Target, a YdhG-like domain-containing protein from Actinomycetes: MPSDEVDEYVRSTLPEHHRSVVAALRDLMRESAPEAAEVISRGSPAWKGDKILAIISHSKTHVTFAFARGAEFDDGHGLLEGVGKTTRHVKIKNLGALDRDALRDYIRQAVALDSGAA

Starting design, a 71-residue helical minibinder: SMEEILRSLREKFLAALREAKREGGTPESMAHAFVFMFNVVQEYVQRYGLTEEDEERMYREMDKVLVEFEA

A model of the two together, with the target as the first chain:
Amino acid sequence: MPSDEVDEYVRSTLPEHHRSVVAALRDLMRESAPEAAEVISRGSPAWKGDKILAIISHSKTHVTFAFARGAEFDDGHGLLEGVGKTTRHVKIKNLGALDRDALRDYIRQAVALDSGAA
Amino acid sequence: SMEEILRSLREKFLAALREAKREGGTPESMAHAFVFMFNVVQEYVQRYGLTEEDEERMYREMDKVLVEFEA
Repeated sequence: MPSDEVDEYVRSTLPEHHRSVVAALRDLMRESAPEAAEVISRGSPAWKGDKILAIISHSKTHVTFAFARGAEFDDGHGLLEGVGKTTRHVKIKNLGALDRDALRDYIRQAVALDSGAA
Repeated sequence: SMEEILRSLREKFLAALREAKREGGTPESMAHAFVFMFNVVQEYVQRYGLTEEDEERMYREMDKVLVEFEA
């Protein structure tokens, strides 16, 4: 179910030039993590299964798509950034740079880990 | 100065990481700390008119802090 709170974030907080990227991320989450709740968590859009799967942040130049357990992913795509023990993120500059196949794979891995099926 | 900005960044990140640890040090608590700090970096870039090079320097400093914290 789309979240009214996330819709409001997109209208009032997100820079306009990032709207297409965030819309695509919402579509990918709906497609690949249909049971995850779309919420605002500590002021940022997030997707929660049993636990938080992913959170969005933004800058002037890119949208950051952070996976709470991204360090546990099999990263055959090479897009994951970060050095910590748990979180990884993907920086997405625009819709043309959004790699849908890679993101679907990462989202599916996040769901599998959250449910204990990985 | 850039040095003062980096010092402030280090202090804020350490505080966020310690709070995440008090919350259990879970992937979820750590992810919130990162998103908070990504937002701080963007606030500093906008407030102080920082360059892309300065922004990358801030991310490198965050990496150093994180590696040290988790060591």

The site was a stretch of the target's β-strands and their bordering loops. Binder helix 2 lay across target Ile55, Thr64, Ala68, Thr87 and His89, reaching from Ile52 at one end to Ser59 and Lys60 at the other. Helix 3 met the target loop from Val83 to Lys85, and helix 1 supplied a salt bridge to target Arg42. All structures and effects on binding here were computed, with each verdict resting on a model's assessment of the interface rather than on measurement. Each mutant was compared with the template from which it was made, the best design up to that point.

A31I changed a binder alanine in helix 2 that had touched only target Ala68. The substitution was predicted to improve binding, and the mutant became the template. Ile31 kept that contact and also reached target Ile55, Ala66, Phe67 and Thr87, while binder His32 lost contact with Ile55. The larger side chain probably covered a mostly nonpolar patch that a methyl group had left unfilled.

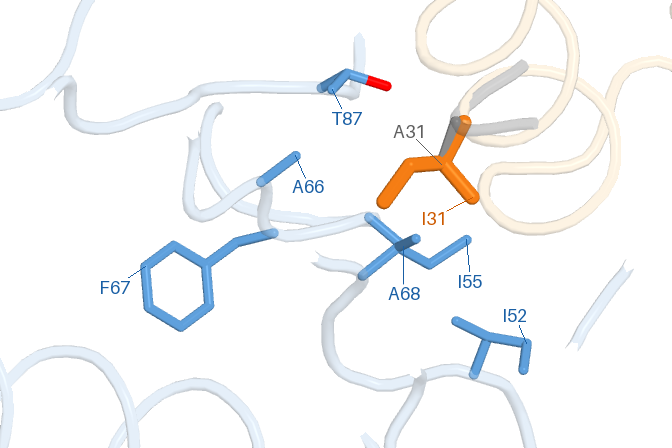
A31I, with the old side chain in gray, the new one in orange, and target residues including Ile55, Ala66, Phe67 and Ala68 in blue. Only one of the repeated predictions is pictured each time, with dashes for its possible hydrogen bonds; some don't hold up in repeat predictions, and the text doesn't count them.

I31L exchanged that isoleucine, seated among target Ile55, Ala66, Phe67, Ala68 and Thr87, for its isomer. The calculation disfavored the mutant, and Ile31 stayed. Leu31 picked up target Ala54 but no longer reached Phe67. Leucine branches one carbon farther from the backbone, so the same volume may have fitted the patch less well in this template.

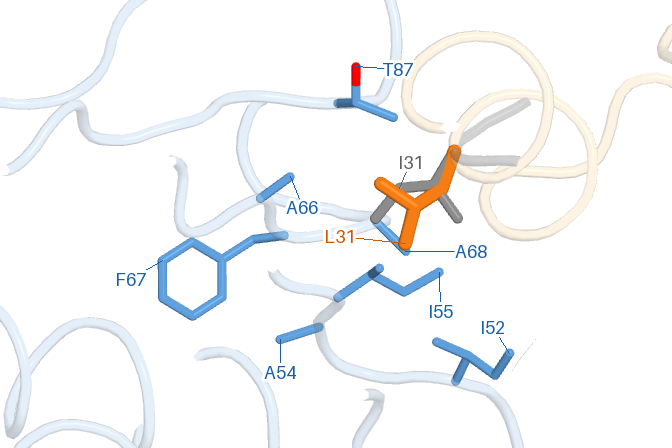
I31L among target Ala54, Ile55, Ala66, Phe67, Ala68 and Thr87.

Farther along helix 2, Q42R replaced a binder glutamine that had rested against target Ser59 and hydrogen-bonded to the backbone of Lys60. The modelled interface improved, and the substitution was carried forward. The new arginine lay along target His58 and Ser59 and bonded to the His58 backbone. Elsewhere, binder Phe38 and Asn39 gained a contact and a hydrogen bond, respectively, with target Ser57, and binder Glu52 formed a salt bridge with target Lys93. The benefit may therefore have come partly from a resettling of the binder as a whole.

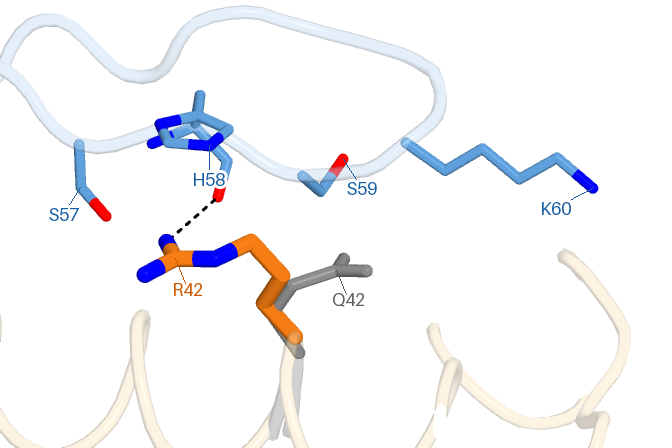
Q42R beside target Ser57, His58, Ser59 and Lys60.

In helix 3, D63W put tryptophan in place of a binder aspartate that had leaned on target Val83. Predicted binding was about the same, so the template was retained. Trp63 touched target Gly82 and His89 as well as Val83, and binder Ile31 gained target Ala54. However, binder Val67 lost target Val83 and binder Glu70 lost target Gly84, so the gains and losses may have cancelled.

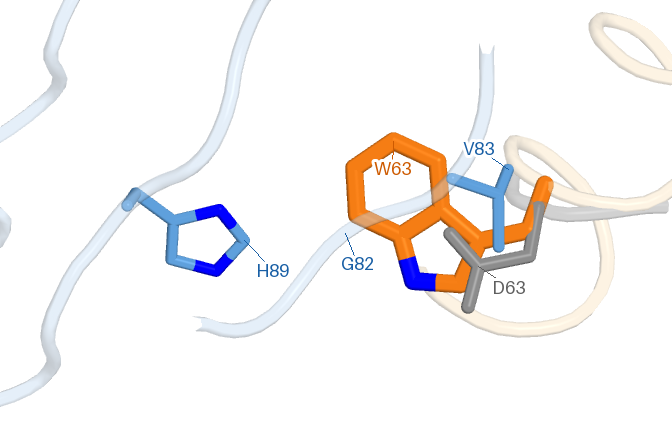
D63W with target Gly82, Val83 and His89.

F38L and R42Y were made together in helix 2. Binder Phe38 had contacted target Ser57, Thr64 and His89, while binder Arg42 had lain along target His58 and Ser59, bonded to the His58 backbone. This mutant was expected to be a stronger binder and became the template. Leu38 kept Ser57 and Thr64, and Tyr42 stayed against His58 and Ser59 without the hydrogen bond. Binder Phe34 now reached target Ala66 and His89, and binder Asn39 added a hydrogen bond to target Ser44. A smaller residue at 38 may have made room for Phe34, but neither substitution was tested alone, so the credit belonged to the pair.

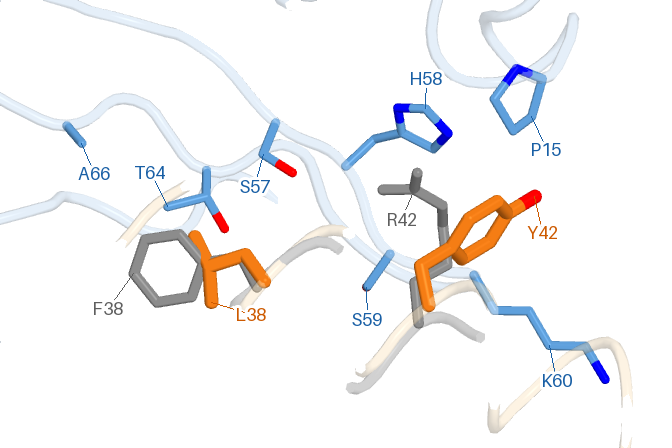
F38L and R42Y near target Ser57, His58, Ser59, Thr64 and Ala66.

M30T shortened a binder methionine in helix 2 that had only grazed target Thr86 and Thr87. The calculation showed no real preference, and Met30 remained. Thr30 was just as marginally engaged with those residues, which suggested that this position at the rim contributed little with either side chain.

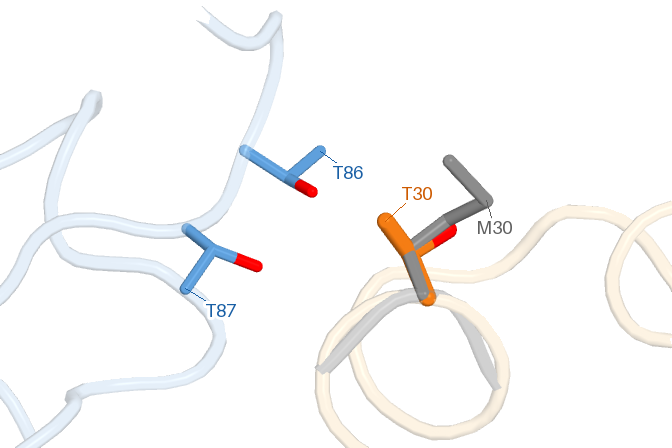
M30T next to target Thr86 and Thr87.

The next mutant combined P27L in helix 2 with V67A in helix 3. Binder Pro27 had sat against target Ala68, Arg69 and Thr86, and binder Val67 against target Val83. The modelled interface deteriorated, and neither substitution was kept. Leu27 lost Ala68, and Ala67 scarcely reached Val83. Binder Glu28 lost both its contact and its backbone hydrogen bond with target Ile52, and binder Leu38 lost target Ser57, although binder Ile31 gained Ile52 and binder His32 settled against target Ser41. A shift of helix 2, thinner cover over Val83, or both could have been responsible.

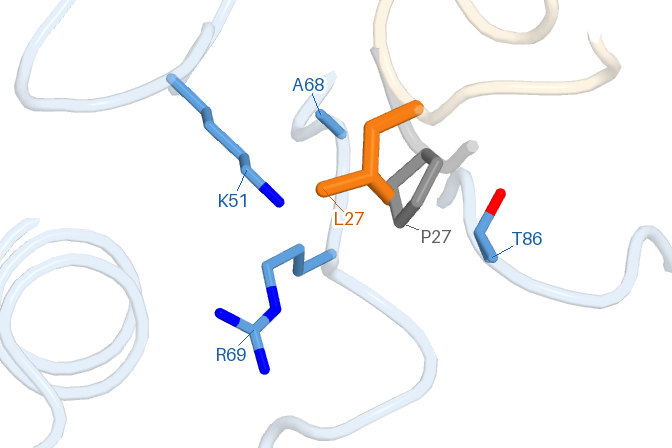
P27L with target Lys51, Ala68, Arg69 and Thr86.

F34Y added a hydroxyl to the binder ring in helix 2 that had touched target Ala66, Thr87 and His89. It was expected neither to help nor to hurt, and the template kept Phe34. Tyr34 held on to Thr87 and His89 and hydrogen-bonded to the histidine, but lost Ala66. The new bond apparently did no more than repay the lost contact and the cost of taking a hydroxyl out of water.

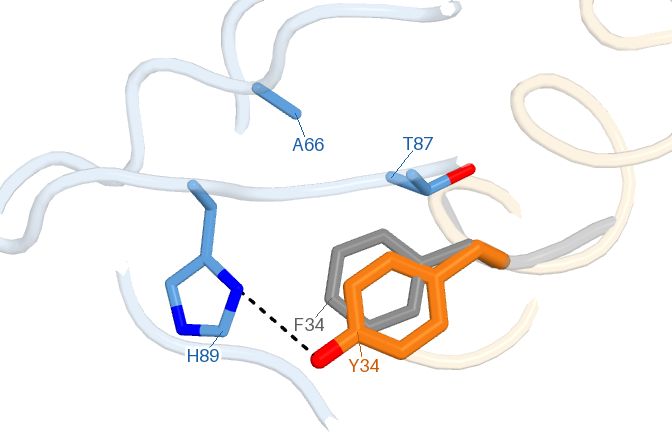
F34Y beside target Ala66, Thr87 and His89.

I31L was then made on the template carrying Leu38 and Tyr42, in which binder Ile31 still met target Ile55, Ala66, Phe67, Ala68 and Thr87. Predicted binding hardly moved, and Ile31 was retained. Leu31 again gained target Ala54, but here it kept Phe67 and gave up Thr87. Leucine's earlier penalty thus seemed to depend on the surrounding interface, perhaps on whether it could reach Phe67 while accommodating its branch.

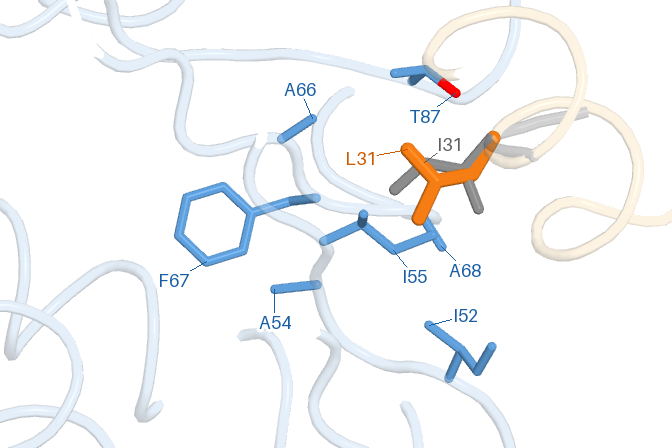
I31L with target Ile52, Ala54, Ile55, Ala66, Phe67, Ala68 and Thr87.

I31V trimmed one carbon from the same binder isoleucine, in its patch around target Ile55 and Ala68. The calculation rated the mutant about level with the template, which stayed in place. Val31 touched only Ile55 and Ala68, so contact with target Phe67 was not essential in itself. A β-branched side chain that reached Ile55 may have been enough in this background.

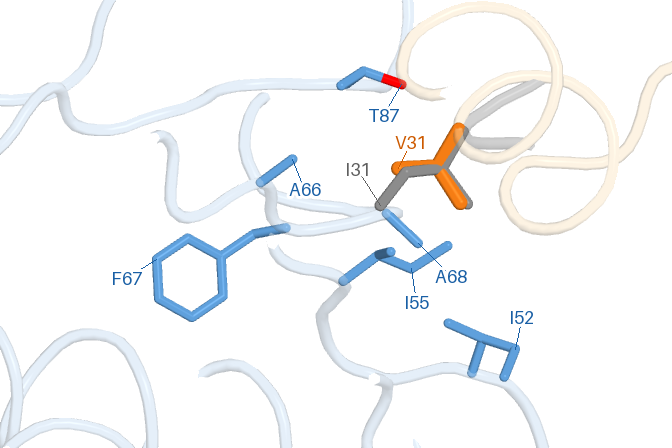
I31V among target Ile55, Ala66, Phe67, Ala68 and Thr87.

E55I and L66H were introduced together in helix 3. Binder Glu55 had been at the fringe of the target loop from Ser59 to His62, and binder Leu66 had rested on target Gly84. The pair was predicted to impair binding and was dropped. Ile55 made no consistent contact with the target, whereas His66 touched both Val83 and Gly84. These contacts did not readily explain the result. An exposed nonpolar residue at 55 or a partly buried polar ring at 66 might have been costly, but the two effects were not separated.

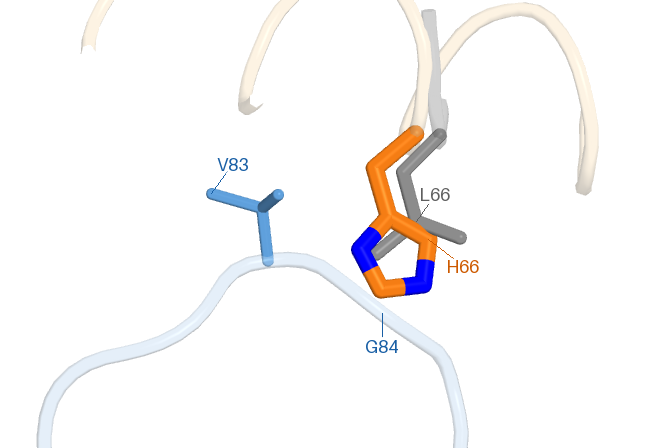
L66H next to target Val83 and Gly84.

P27F placed an aromatic ring where the binder proline had met target Ala68, Arg69 and Thr86. The modelled interface was about as good as before, and Pro27 stayed. Phe27 preserved those contacts and extended to target Lys51. The position evidently had room for a large side chain, making bulk at 27 alone an unlikely explanation for the result of P27L with V67A.

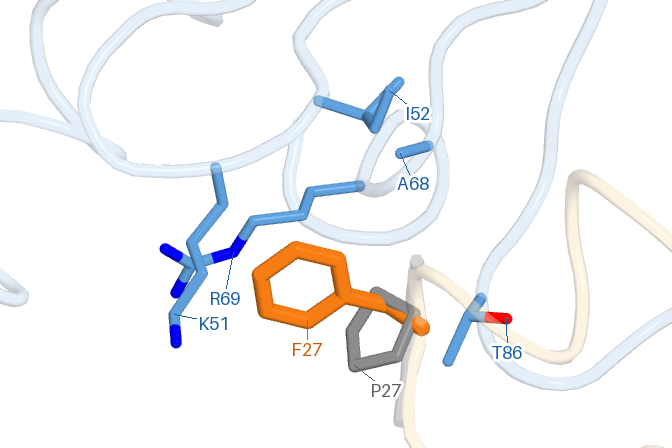
P27F near target Lys51, Ile52, Ala68, Arg69 and Thr86.

D63K reversed the charge of the binder aspartate beside target Val83. No appreciable change in binding was predicted, and the substitution was not adopted. Lys63 likewise touched only Val83. With aspartate, tryptophan and lysine all faring alike, neither charge nor size appeared to matter much here.

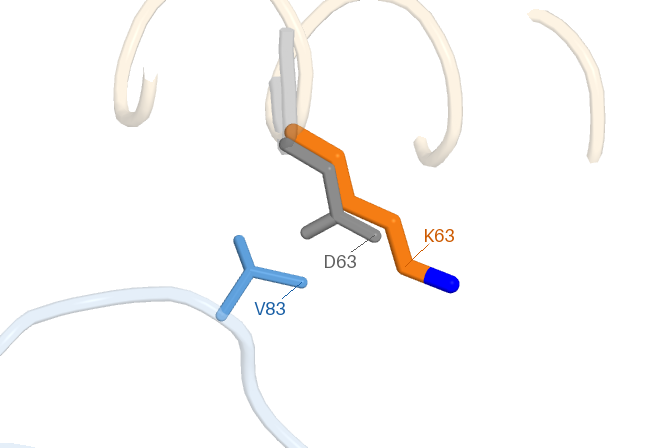
D63K beside target Val83.

E23D in helix 1 was paired with L38N in helix 2. Binder Glu23 had formed the salt bridge with target Arg42, and binder Leu38 had contacted target Ser57 and Thr64. The calculation neither favored nor disfavored the mutant, leaving the template as it was. The shorter Asp23 had no stable partner on the target, while Asn38 hydrogen-bonded to Ser57. Binder Asn39 lost its bonds to target Ser44 and Ser57, and binder Phe34 gained Thr64. Either the new interactions offset the lost ones, or the lost ones had been worth little.

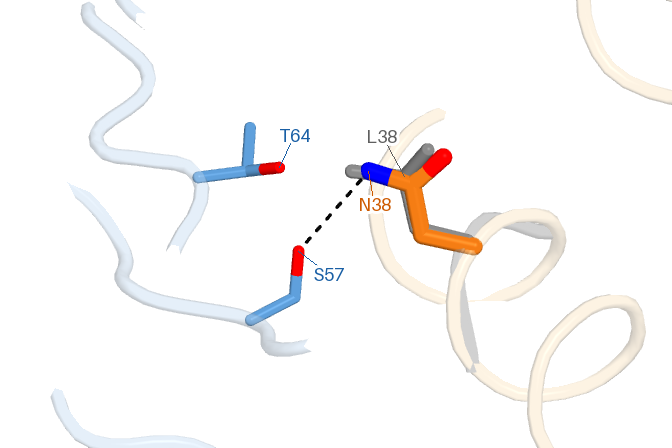
L38N with target Ser57 and Thr64.

E55Q removed the charge from the binder glutamate that had brushed target Ser59, Lys60, Thr61 and His62. The mutant was expected to bind about as well as the template and was not carried forward. Gln55 stayed in similarly faint contact with that loop. The charge seemed dispensable, so its loss alone probably did not account for the result of E55I with L66H.

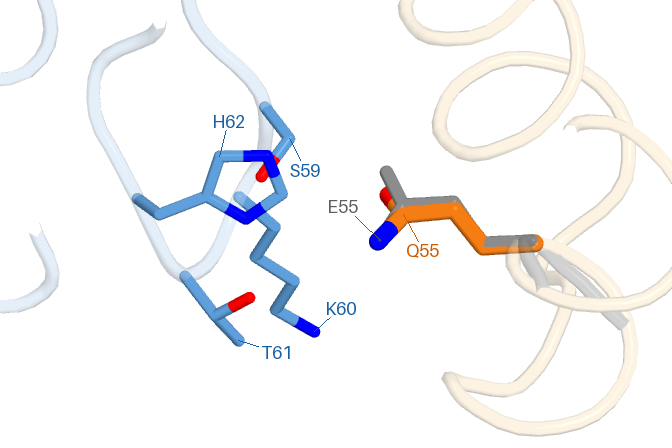
E55Q near target Ser59, Lys60, Thr61 and His62.

H32E replaced a binder histidine in helix 2 that had hydrogen-bonded to target Ser41 and lain against target Arg42 and Ile55. Predicted binding was essentially unchanged, and His32 remained. Glu32 kept the Ser41 bond, formed a salt bridge with target Arg42 and touched Ile52 instead of Ile55, while binder Phe34 lost target Ala66. Salt bridges near solvent often yield little net energy, and this one may merely have balanced the lost packing.

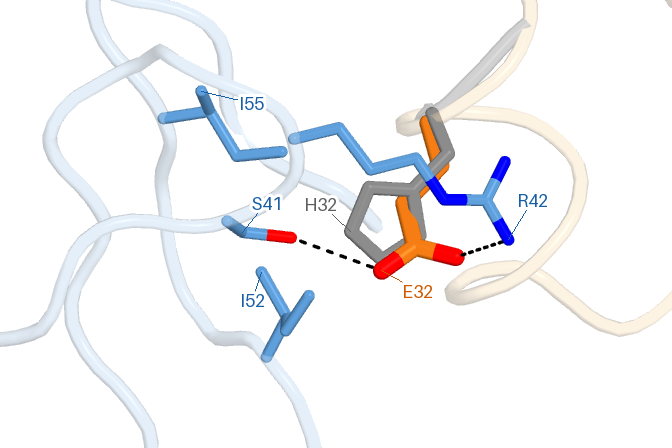
H32E among target Ser41, Arg42, Ile52 and Ile55.

The best design overall carried A31I, F38L and Q42Y relative to the start: SMEEILRSLREKFLAALREAKREGGTPESMIHAFVFMLNVVYEYVQRYGLTEEDEERMYREMDKVLVEFEA

It was expected to be a far stronger binder than the starting design, and its interface was modelled with confidence. In that model, helix 3 also made a salt bridge from binder Glu56 to target Lys91 and a hydrogen bond from binder Tyr59 to target His62.

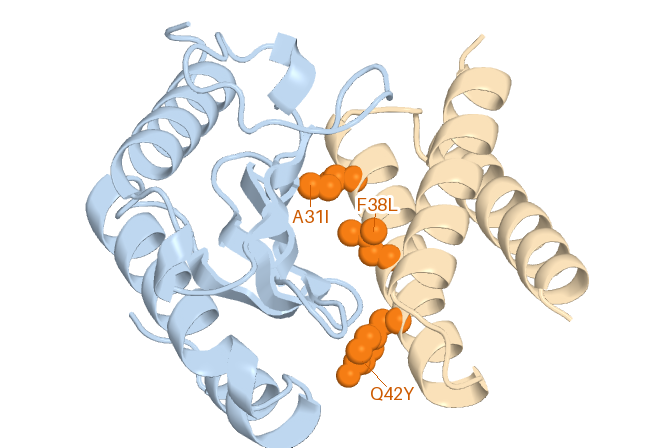
The whole final complex, with the target in pale blue, the binder in pale orange, and the side chains changed by A31I, F38L and Q42Y as orange spheres.

Taken together, the predictions favored a binder whose helix 2 presented a nonpolar face to target Ile55, Ala66, Ala68 and Thr87, through Ile31, Phe34 and Val35. At binder position 31, isoleucine was preferred to alanine, valine did about as well as isoleucine, and leucine was less dependable. Toward target Ser57 to Ser59, the favored combination was binder Leu38 with Tyr42, and both improvements involving position 42 had a long or aromatic side chain against target His58. Binder positions 30 and 63 tolerated the replacements tried, as did 27 with phenylalanine and 55 with glutamine, while an added hydrogen bond at 34 or salt bridge at 32 brought no predicted gain. The calculations argued against P27L with V67A and against E55I with L66H. Each pair altered a nonpolar residue facing target Val83 and Gly84, so keeping binder Leu66 and Val67 was the cautious reading, although neither position was tested alone.